Student: What is the target, and where does the binder sit?

Tutor: It is a DUF3293 domain-containing protein from Actinomycetospora, possibly just one domain of it. The site spans a helix near the start of the chain, neighboring loops, and strands bearing several arginines.

Student: The target sequence is: MAERVERFAGYAQARLRVRWHGGGTTELRPADEGTGDFPFDGPVHVLTAHNPGPERLDAAENQRRQEALVAELPAEVETWCGDAGAVDGSHVEESVVVRRLSDETAVALAARYGQDAIFRWTAEAWSILPCDGGEPLHRGWRTRSVGSGRGDRPD

The starting design, a 69-residue minibinder, is: SLGELLKALPNLLQMAKNLANAYMKELEEVAKEHGKDSKEYKDLMKEFQSRMRVMMQFIMIVIKEIAKQ

Computed backbone of the complex, before any changes:
Amino acid sequence: MAERVERFAGYAQARLRVRWHGGGTTELRPADEGTGDFPFDGPVHVLTAHNPGPERLDAAENQRRQEALVAELPAEVETWCGDAGAVDGSHVEESVVVRRLSDETAVALAARYGQDAIFRWTAEAWSILPCDGGEPLHRGWRTRSVGSGRGDRPD
Amino acid sequence: SLGELLKALPNLLQMAKNLANAYMKELEEVAKEHGKDSKEYKDLMKEFQSRMRVMMQFIMIVIKEIAKQ
Repeated sequence: MAERVERFAGYAQARLRVRWHGGGTTELRPADEGTGDFPFDGPVHVLTAHNPGPERLDAAENQRRQEALVAELPAEVETWCGDAGAVDGSHVEESVVVRRLSDETAVALAARYGQDAIFRWTAEAWSILPCDGGEPLHRGWRTRSVGSGRGDRPD
Repeated sequence: SLGELLKALPNLLQMAKNLANAYMKELEEVAKEHGKDSKEYKDLMKEFQSRMRVMMQFIMIVIKEIAKQ
């Protein structure tokens, strides 16, 4: 109970950065109420293979795990690179943002990589989906553009 | 167990402190760039309050469980 509360407090405080194919980065942060302009054509899931459970792996192993996770995705999905972690940058995990994946498939995939939860982002909610079948936590959300992604952008 | 709860509480308090420090730094930067009366500052303050409220909910769960022990 205590370890789960602590772990889910971390998930609840996480922010997402999405790196767009043409450049630019959007940062999502959870909110008590309200939503912003949803940038996808449908729900997306945020998956990582980094640091299964309580483990902290080195960068090369985390990268290999993430590449393997991405390789398992069905051919029909659309993906974006991103990262999730603490606002202060003290803990950041590379992630893949995936459209056209079911909740069930996303949760099962993340569980195989030792993850306790995944994120789901819809127009209506930013959600934490436990991989153990527990009750989701649903939040509002807001976004902002964060500096330039790969290139400098004024607007 | 009580031992697990007593470990979790300091960790949650540290998470709250780190969150507050990050937001206070961002608020200072926004104040310098846009002013404290700006929409940007007011929105960021509201965001900070929202995230601290959620953090406090997790902290209170643990405190209540400790009180039951």

How should I read the outcomes of its mutations?

Tutor: All structures and binding effects here are predicted by computation, and none is measured. Each candidate is compared with the best design so far, and only favorable mutations are carried forward.

Student: What does L12V do in the binder's first helix?

Tutor: It is computed to be neutral. Leucine only grazes target V5, E6 and A9, while valine rests against E6 and A9. The smaller hydrophobic side chain seems adequate, but offers no advantage.

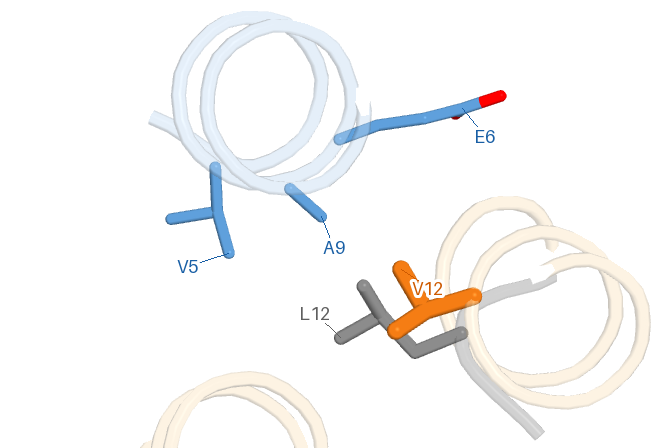
L12V beside target V5, E6 and A9, with the old side chain gray, the new one orange and target residues blue. These views use one predicted model apiece and draw its polar contacts as dashes; some don't hold up in repeat predictions, and the text doesn't count them.

Student: And M55L, in the second helix?

Tutor: The prediction hardly moves. Both side chains lie against target Q13, so leucine appears to do methionine's job, although binder R51 loses a hydrogen bond to Q13.

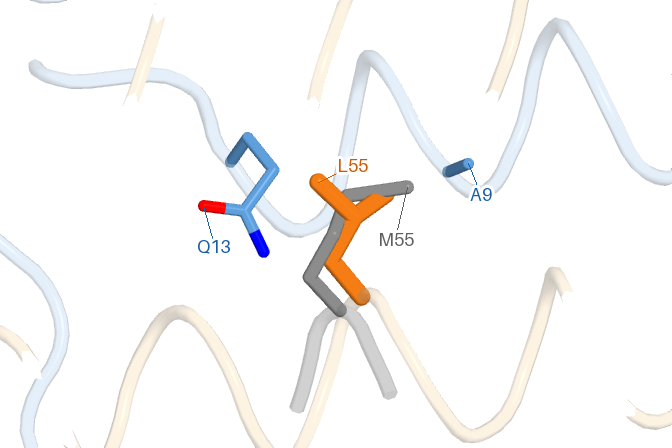
M55L with target A9 and Q13.

Student: What about L19I?

Tutor: That is computed to be favorable, making it the best design so far. Leucine scarcely reaches target Q13, whereas isoleucine packs against it. Binder M15 also meets target G10, binder R51 meets target P30, and binder S50 hydrogen-bonds to target R139. Branching nearer the backbone may improve the fit in this particular design.

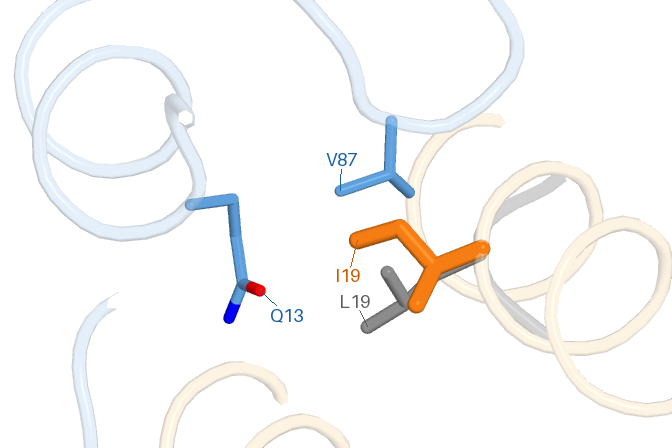
L19I with target Q13 and V87.

Student: With I19 in place, how does K42Q fare?

Tutor: It is computed to make no real difference. Neither residue keeps contact with the target, so this charge probably matters little to the interface.

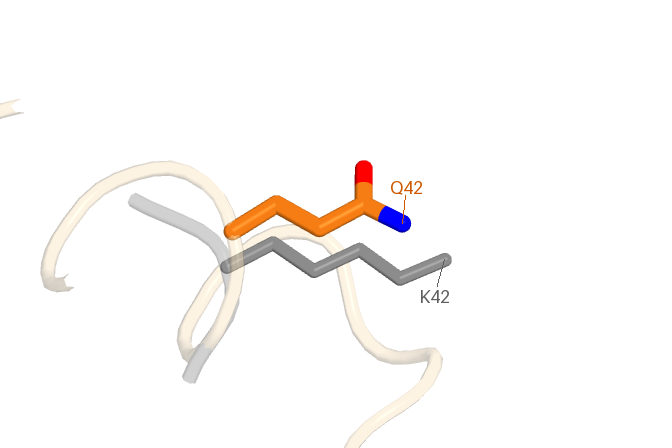
K42Q, with no target residue near enough to draw.

Student: What happens with S50R?

Tutor: It is computed to be strongly unfavorable. Serine nestles against target D32, hydrogen-bonding to its backbone and side chain and to target R139. With arginine, no reliable binding arrangement emerges. Pairing with D32 might look attractive, but a long, positive side chain probably crowds this spot and repels R139.

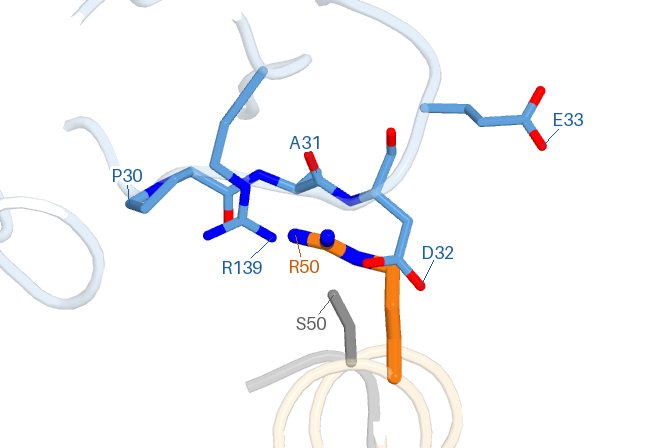
S50R laid onto the earlier design's pose, with target P30, A31, D32, E33 and R139.

Student: And R51Y, next door?

Tutor: The computed result is about even. Arginine hydrogen-bonds to target Q13 and touches P30. Tyrosine gives up those bonds but lies against Q13, P30 and V87. Added packing may offset the lost polar contacts, and R51 stays for now.

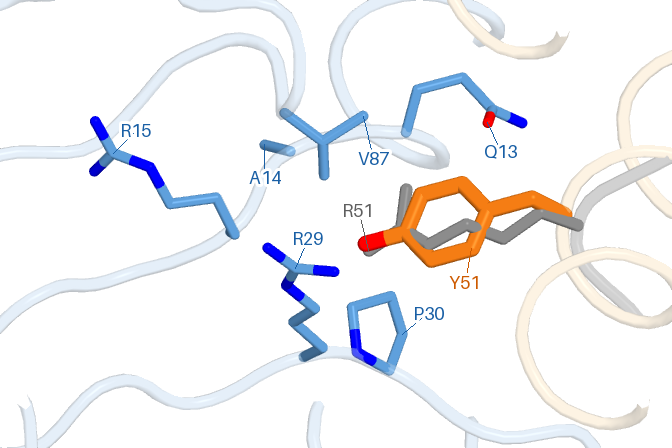
R51Y with target Q13, A14, R15, R29, P30 and V87.

Student: How does E26S turn out, back in the first helix?

Tutor: Strongly unfavorable, by the computation. Glutamate forms salt bridges with target R29 and R144, and the serine variant has no dependable pose. Serine lacks both the charge and the reach, which suggests those bridges help anchor the binder.

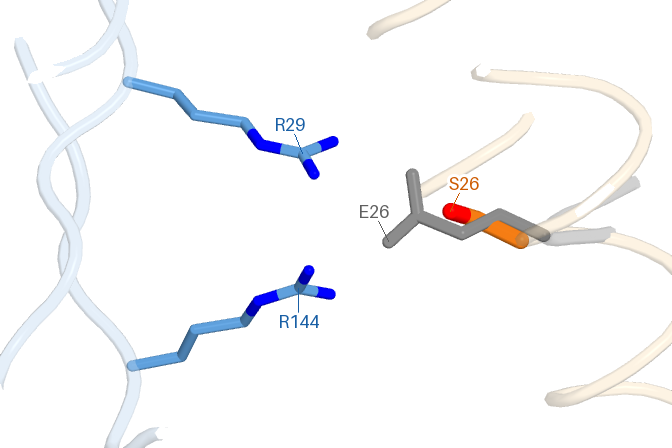
E26S laid onto the earlier design's pose, with target R29 and R144.

Student: What does V54F do?

Tutor: It is computed to be unfavorable. Valine lightly brushes target A12, Q13 and R139, while phenylalanine presses against A12, L137 and R139. However, binder S50 loses its packing on target D32 and its hydrogen bonds to the D32 backbone and R139. The ring seems to gain contact at its neighbor's expense.

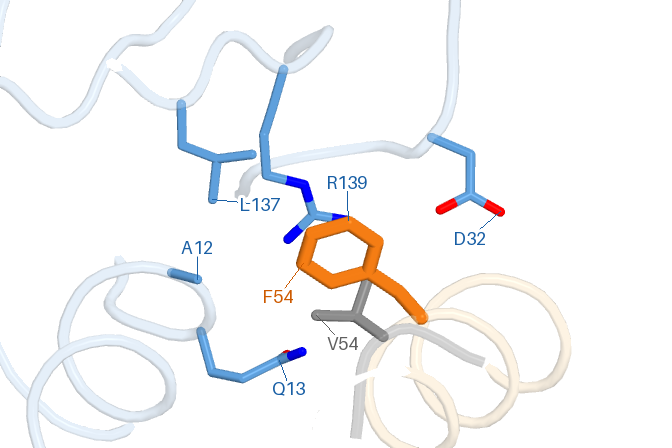
V54F with target A12, Q13, D32, L137 and R139.

Student: What about N18P?

Tutor: The computed effect is large and unfavorable. Both residues merely skim target D88, and the small contact shifts elsewhere explain little. Proline cannot donate a backbone hydrogen bond, so it probably strains the middle of the first helix.

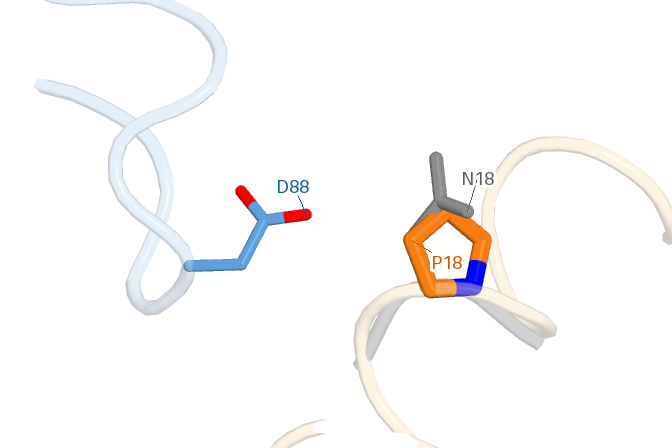
N18P with target D88.

Student: How does E26Q compare with the best design so far?

Tutor: It is computed to be markedly unfavorable. The salt bridges to target R29 and R144 vanish, glutamine finds no lasting partner, and binder S50 loses contacts with target D32 and R139. Glutamine is about the size of glutamate, so this result, together with E26S, points to a need for negative charge.

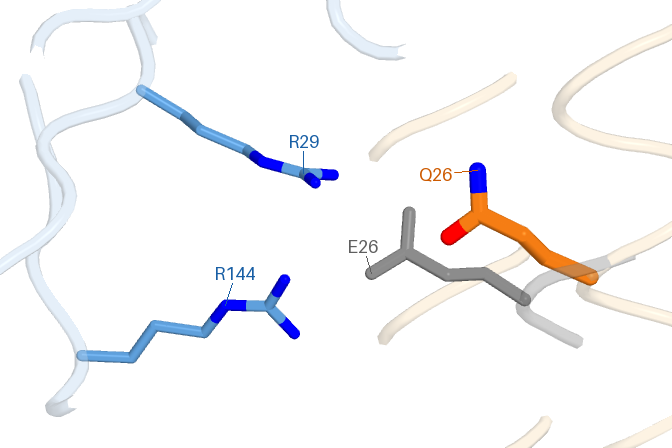
E26Q with target R29 and R144.

Student: And Y23R?

Tutor: That too is computed to be very unfavorable. Tyrosine hydrogen-bonds to target R29, whereas arginine leaves the complex without a convincing pose. A positive charge beside R29 is a likely cause, though losing the ring could also disturb the binder's own packing.

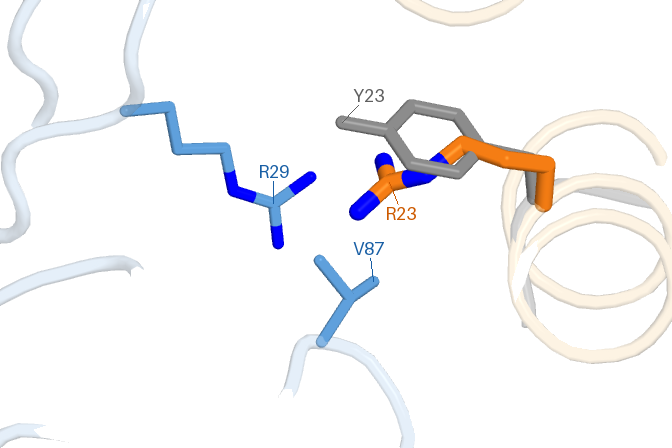
Y23R with target R29 and V87.

Student: What does E65A do near the binder's end?

Tutor: Essentially nothing changes in the computed outcome. Glutamate leans on target M1, and alanine hardly reaches it. This peripheral contact appears dispensable, unlike the salt bridges of binder E26.

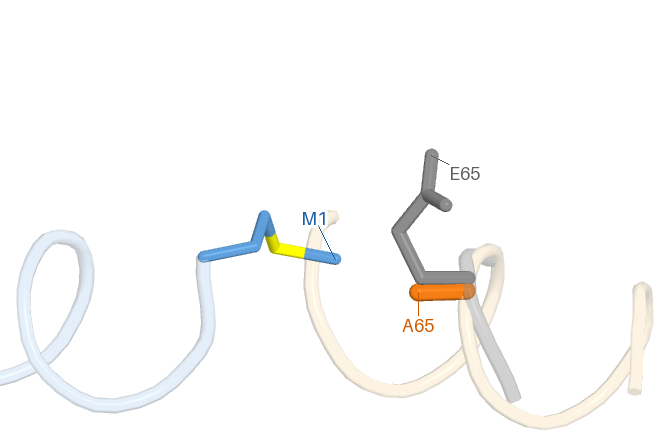
E65A with target M1.

Student: What is the outcome for L12G?

Tutor: It is computed to be heavily unfavorable. Leucine has only glancing contact with target V5, E6 and A9, yet glycine yields no trustworthy pose. Since valine is tolerated, the position probably needs some hydrophobic bulk to support the binder's fold, and glycine may also loosen the helix.

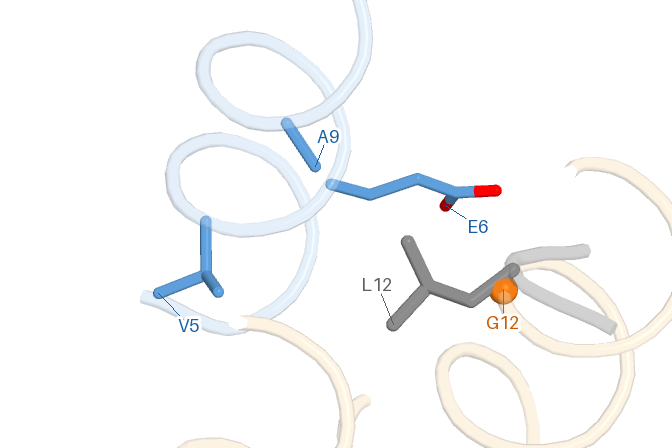
L12G with target V5, E6 and A9.

Student: And P10G?

Tutor: This one is computed to be favorable, and it joins L19I in the best design so far. Neither residue has a steady target partner, so contacts do not explain the gain. Removing proline may relax the first helix.

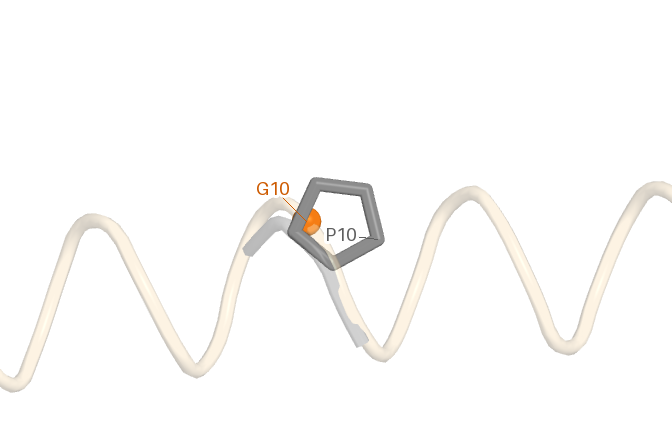
P10G, with no target residue within drawing range.

Student: On that background, what does R51N do?

Tutor: It is computed to be strongly favorable and is carried forward. Arginine hydrogen-bonds to target Q13 but sits near the like charge of target R29. Asparagine keeps the bond from its own backbone to Q13, packs against target P30, and hydrogen-bonds to the P30 backbone and target R139.

Around it, binder E47 gains a salt bridge to target R142, and binder E26 pairs with target R144, as in the starting design. Some hydrogen bonds from binder Y23 and S50 disappear. Tyrosine also removes the charge without a gain, so asparagine's compact, polar shape probably matters beyond any relief of repulsion.

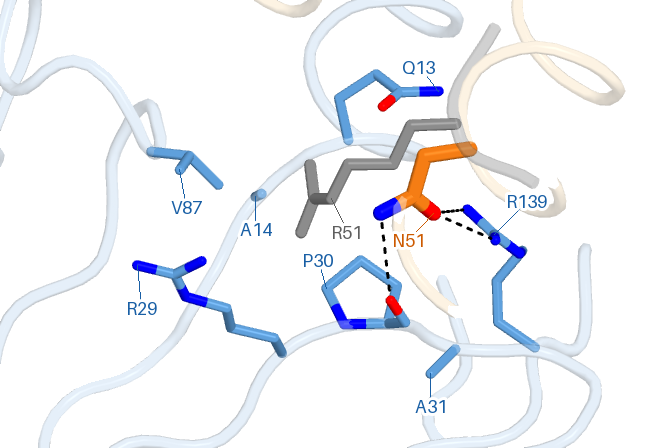
R51N with target Q13, A14, R29, P30, A31, V87 and R139.

Student: How about A8W?

Tutor: The computation finds it unfavorable. Alanine sits against target A2, and tryptophan extends that contact to E3 and E6. The added contacts do not explain the decline, though a bulky ring may be poorly suited to these acidic neighbors.

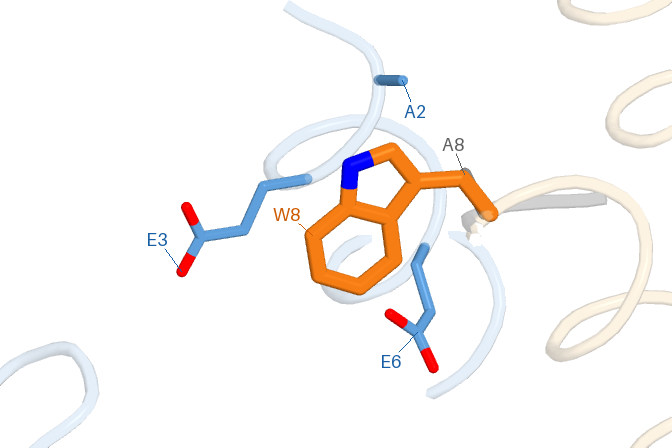
A8W with target A2, E3 and E6.

Student: What happens with V62A?

Tutor: It is computed to be roughly neutral. Valine touches target V5, and alanine loses that contact. Binder F58 and I61 also cover V5 in the best design so far, which may make valine expendable.

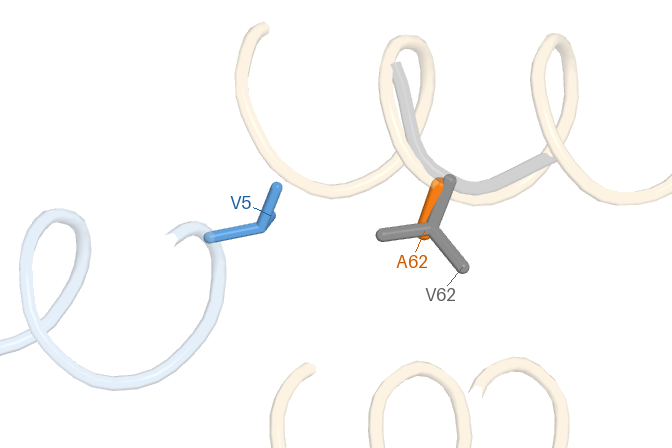
V62A with target V5.

Student: And I19L, which restores the original residue?

Tutor: The two come out about level in the prediction, so I19 stays. Both now pack against target Q13. With leucine, binder Y23 reaches target V87 while binder M15 leaves target G10. Isoleucine's earlier advantage apparently depends on the surrounding sequence.

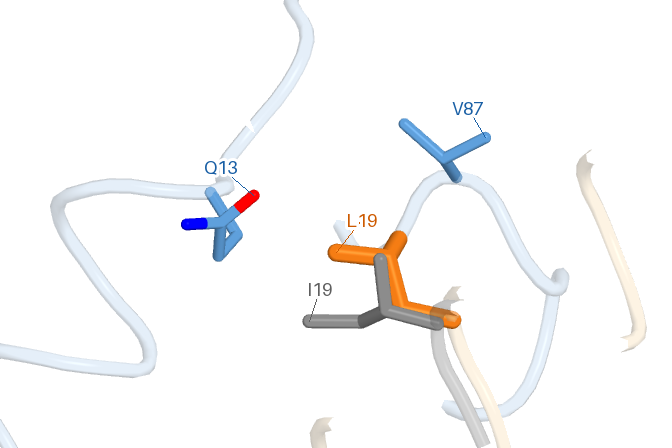
I19L with target Q13 and V87.

Student: What does L12M do?

Tutor: Its computed effect is negligible. Methionine settles against target V5, E6 and A9, which leucine only brushes, and binder M55 gains contact with A9 as binder M15 loses it. Taken with valine and glycine, this suggests that having a hydrophobic side chain matters more than its exact shape.

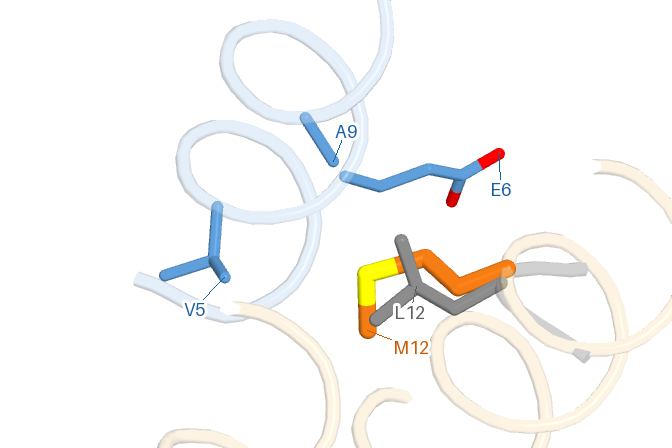
L12M with target V5, E6 and A9.

Student: Which design is best overall?

Tutor: The one carrying P10G/L19I/R51N, which is computed to be far more favorable than the start and has a confidently predicted interface. Its sequence is: SLGELLKALGNLLQMAKNIANAYMKELEEVAKEHGKDSKEYKDLMKEFQSNMRVMMQFIMIVIKEIAKQ

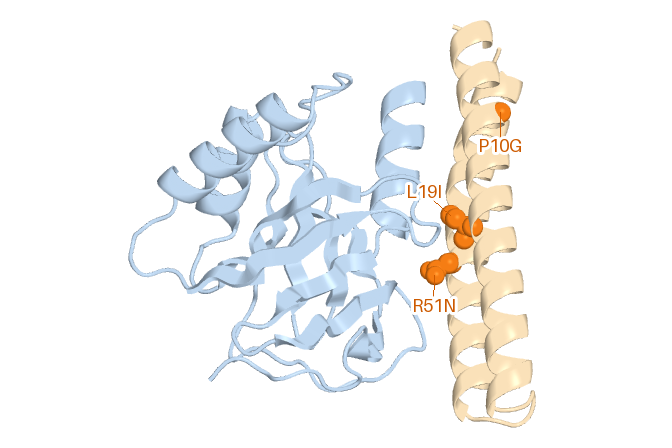
The final complex, with the target pale blue, the binder pale orange and the side chains that differ from the start as orange spheres.

Student: So what does this target want from a binder?

Tutor: The predictions favor acidic side chains facing its arginines. Binder E26 pairs with target R29 and R144, and neither neutral replacement is tolerated. Binder E47 pairs with target R29 and R142, though no mutation tests it. Nearby, they favor small polar residues, with binder S50 against target D32 and binder N51 linking target Q13, P30 and R139.

Along the target's helix, the modelled interface is largely hydrophobic. Binder M15 covers target A9 and G10, binder I19 and M55 meet target Q13, and binder F58 spans target V5, F8, A9, A12 and L137, though M15 and F58 are also untested. Binder position 12 accepts leucine, valine or methionine, while 42, 62 and 65 tolerate the changes tried.

The predictions argue against arginine at binder positions 23 and 50, large rings at 8 and 54, glycine at 12, and proline at 10 or 18. Extra contact alone does not reliably help, so they favor matching charge and size to each spot while keeping the helices intact.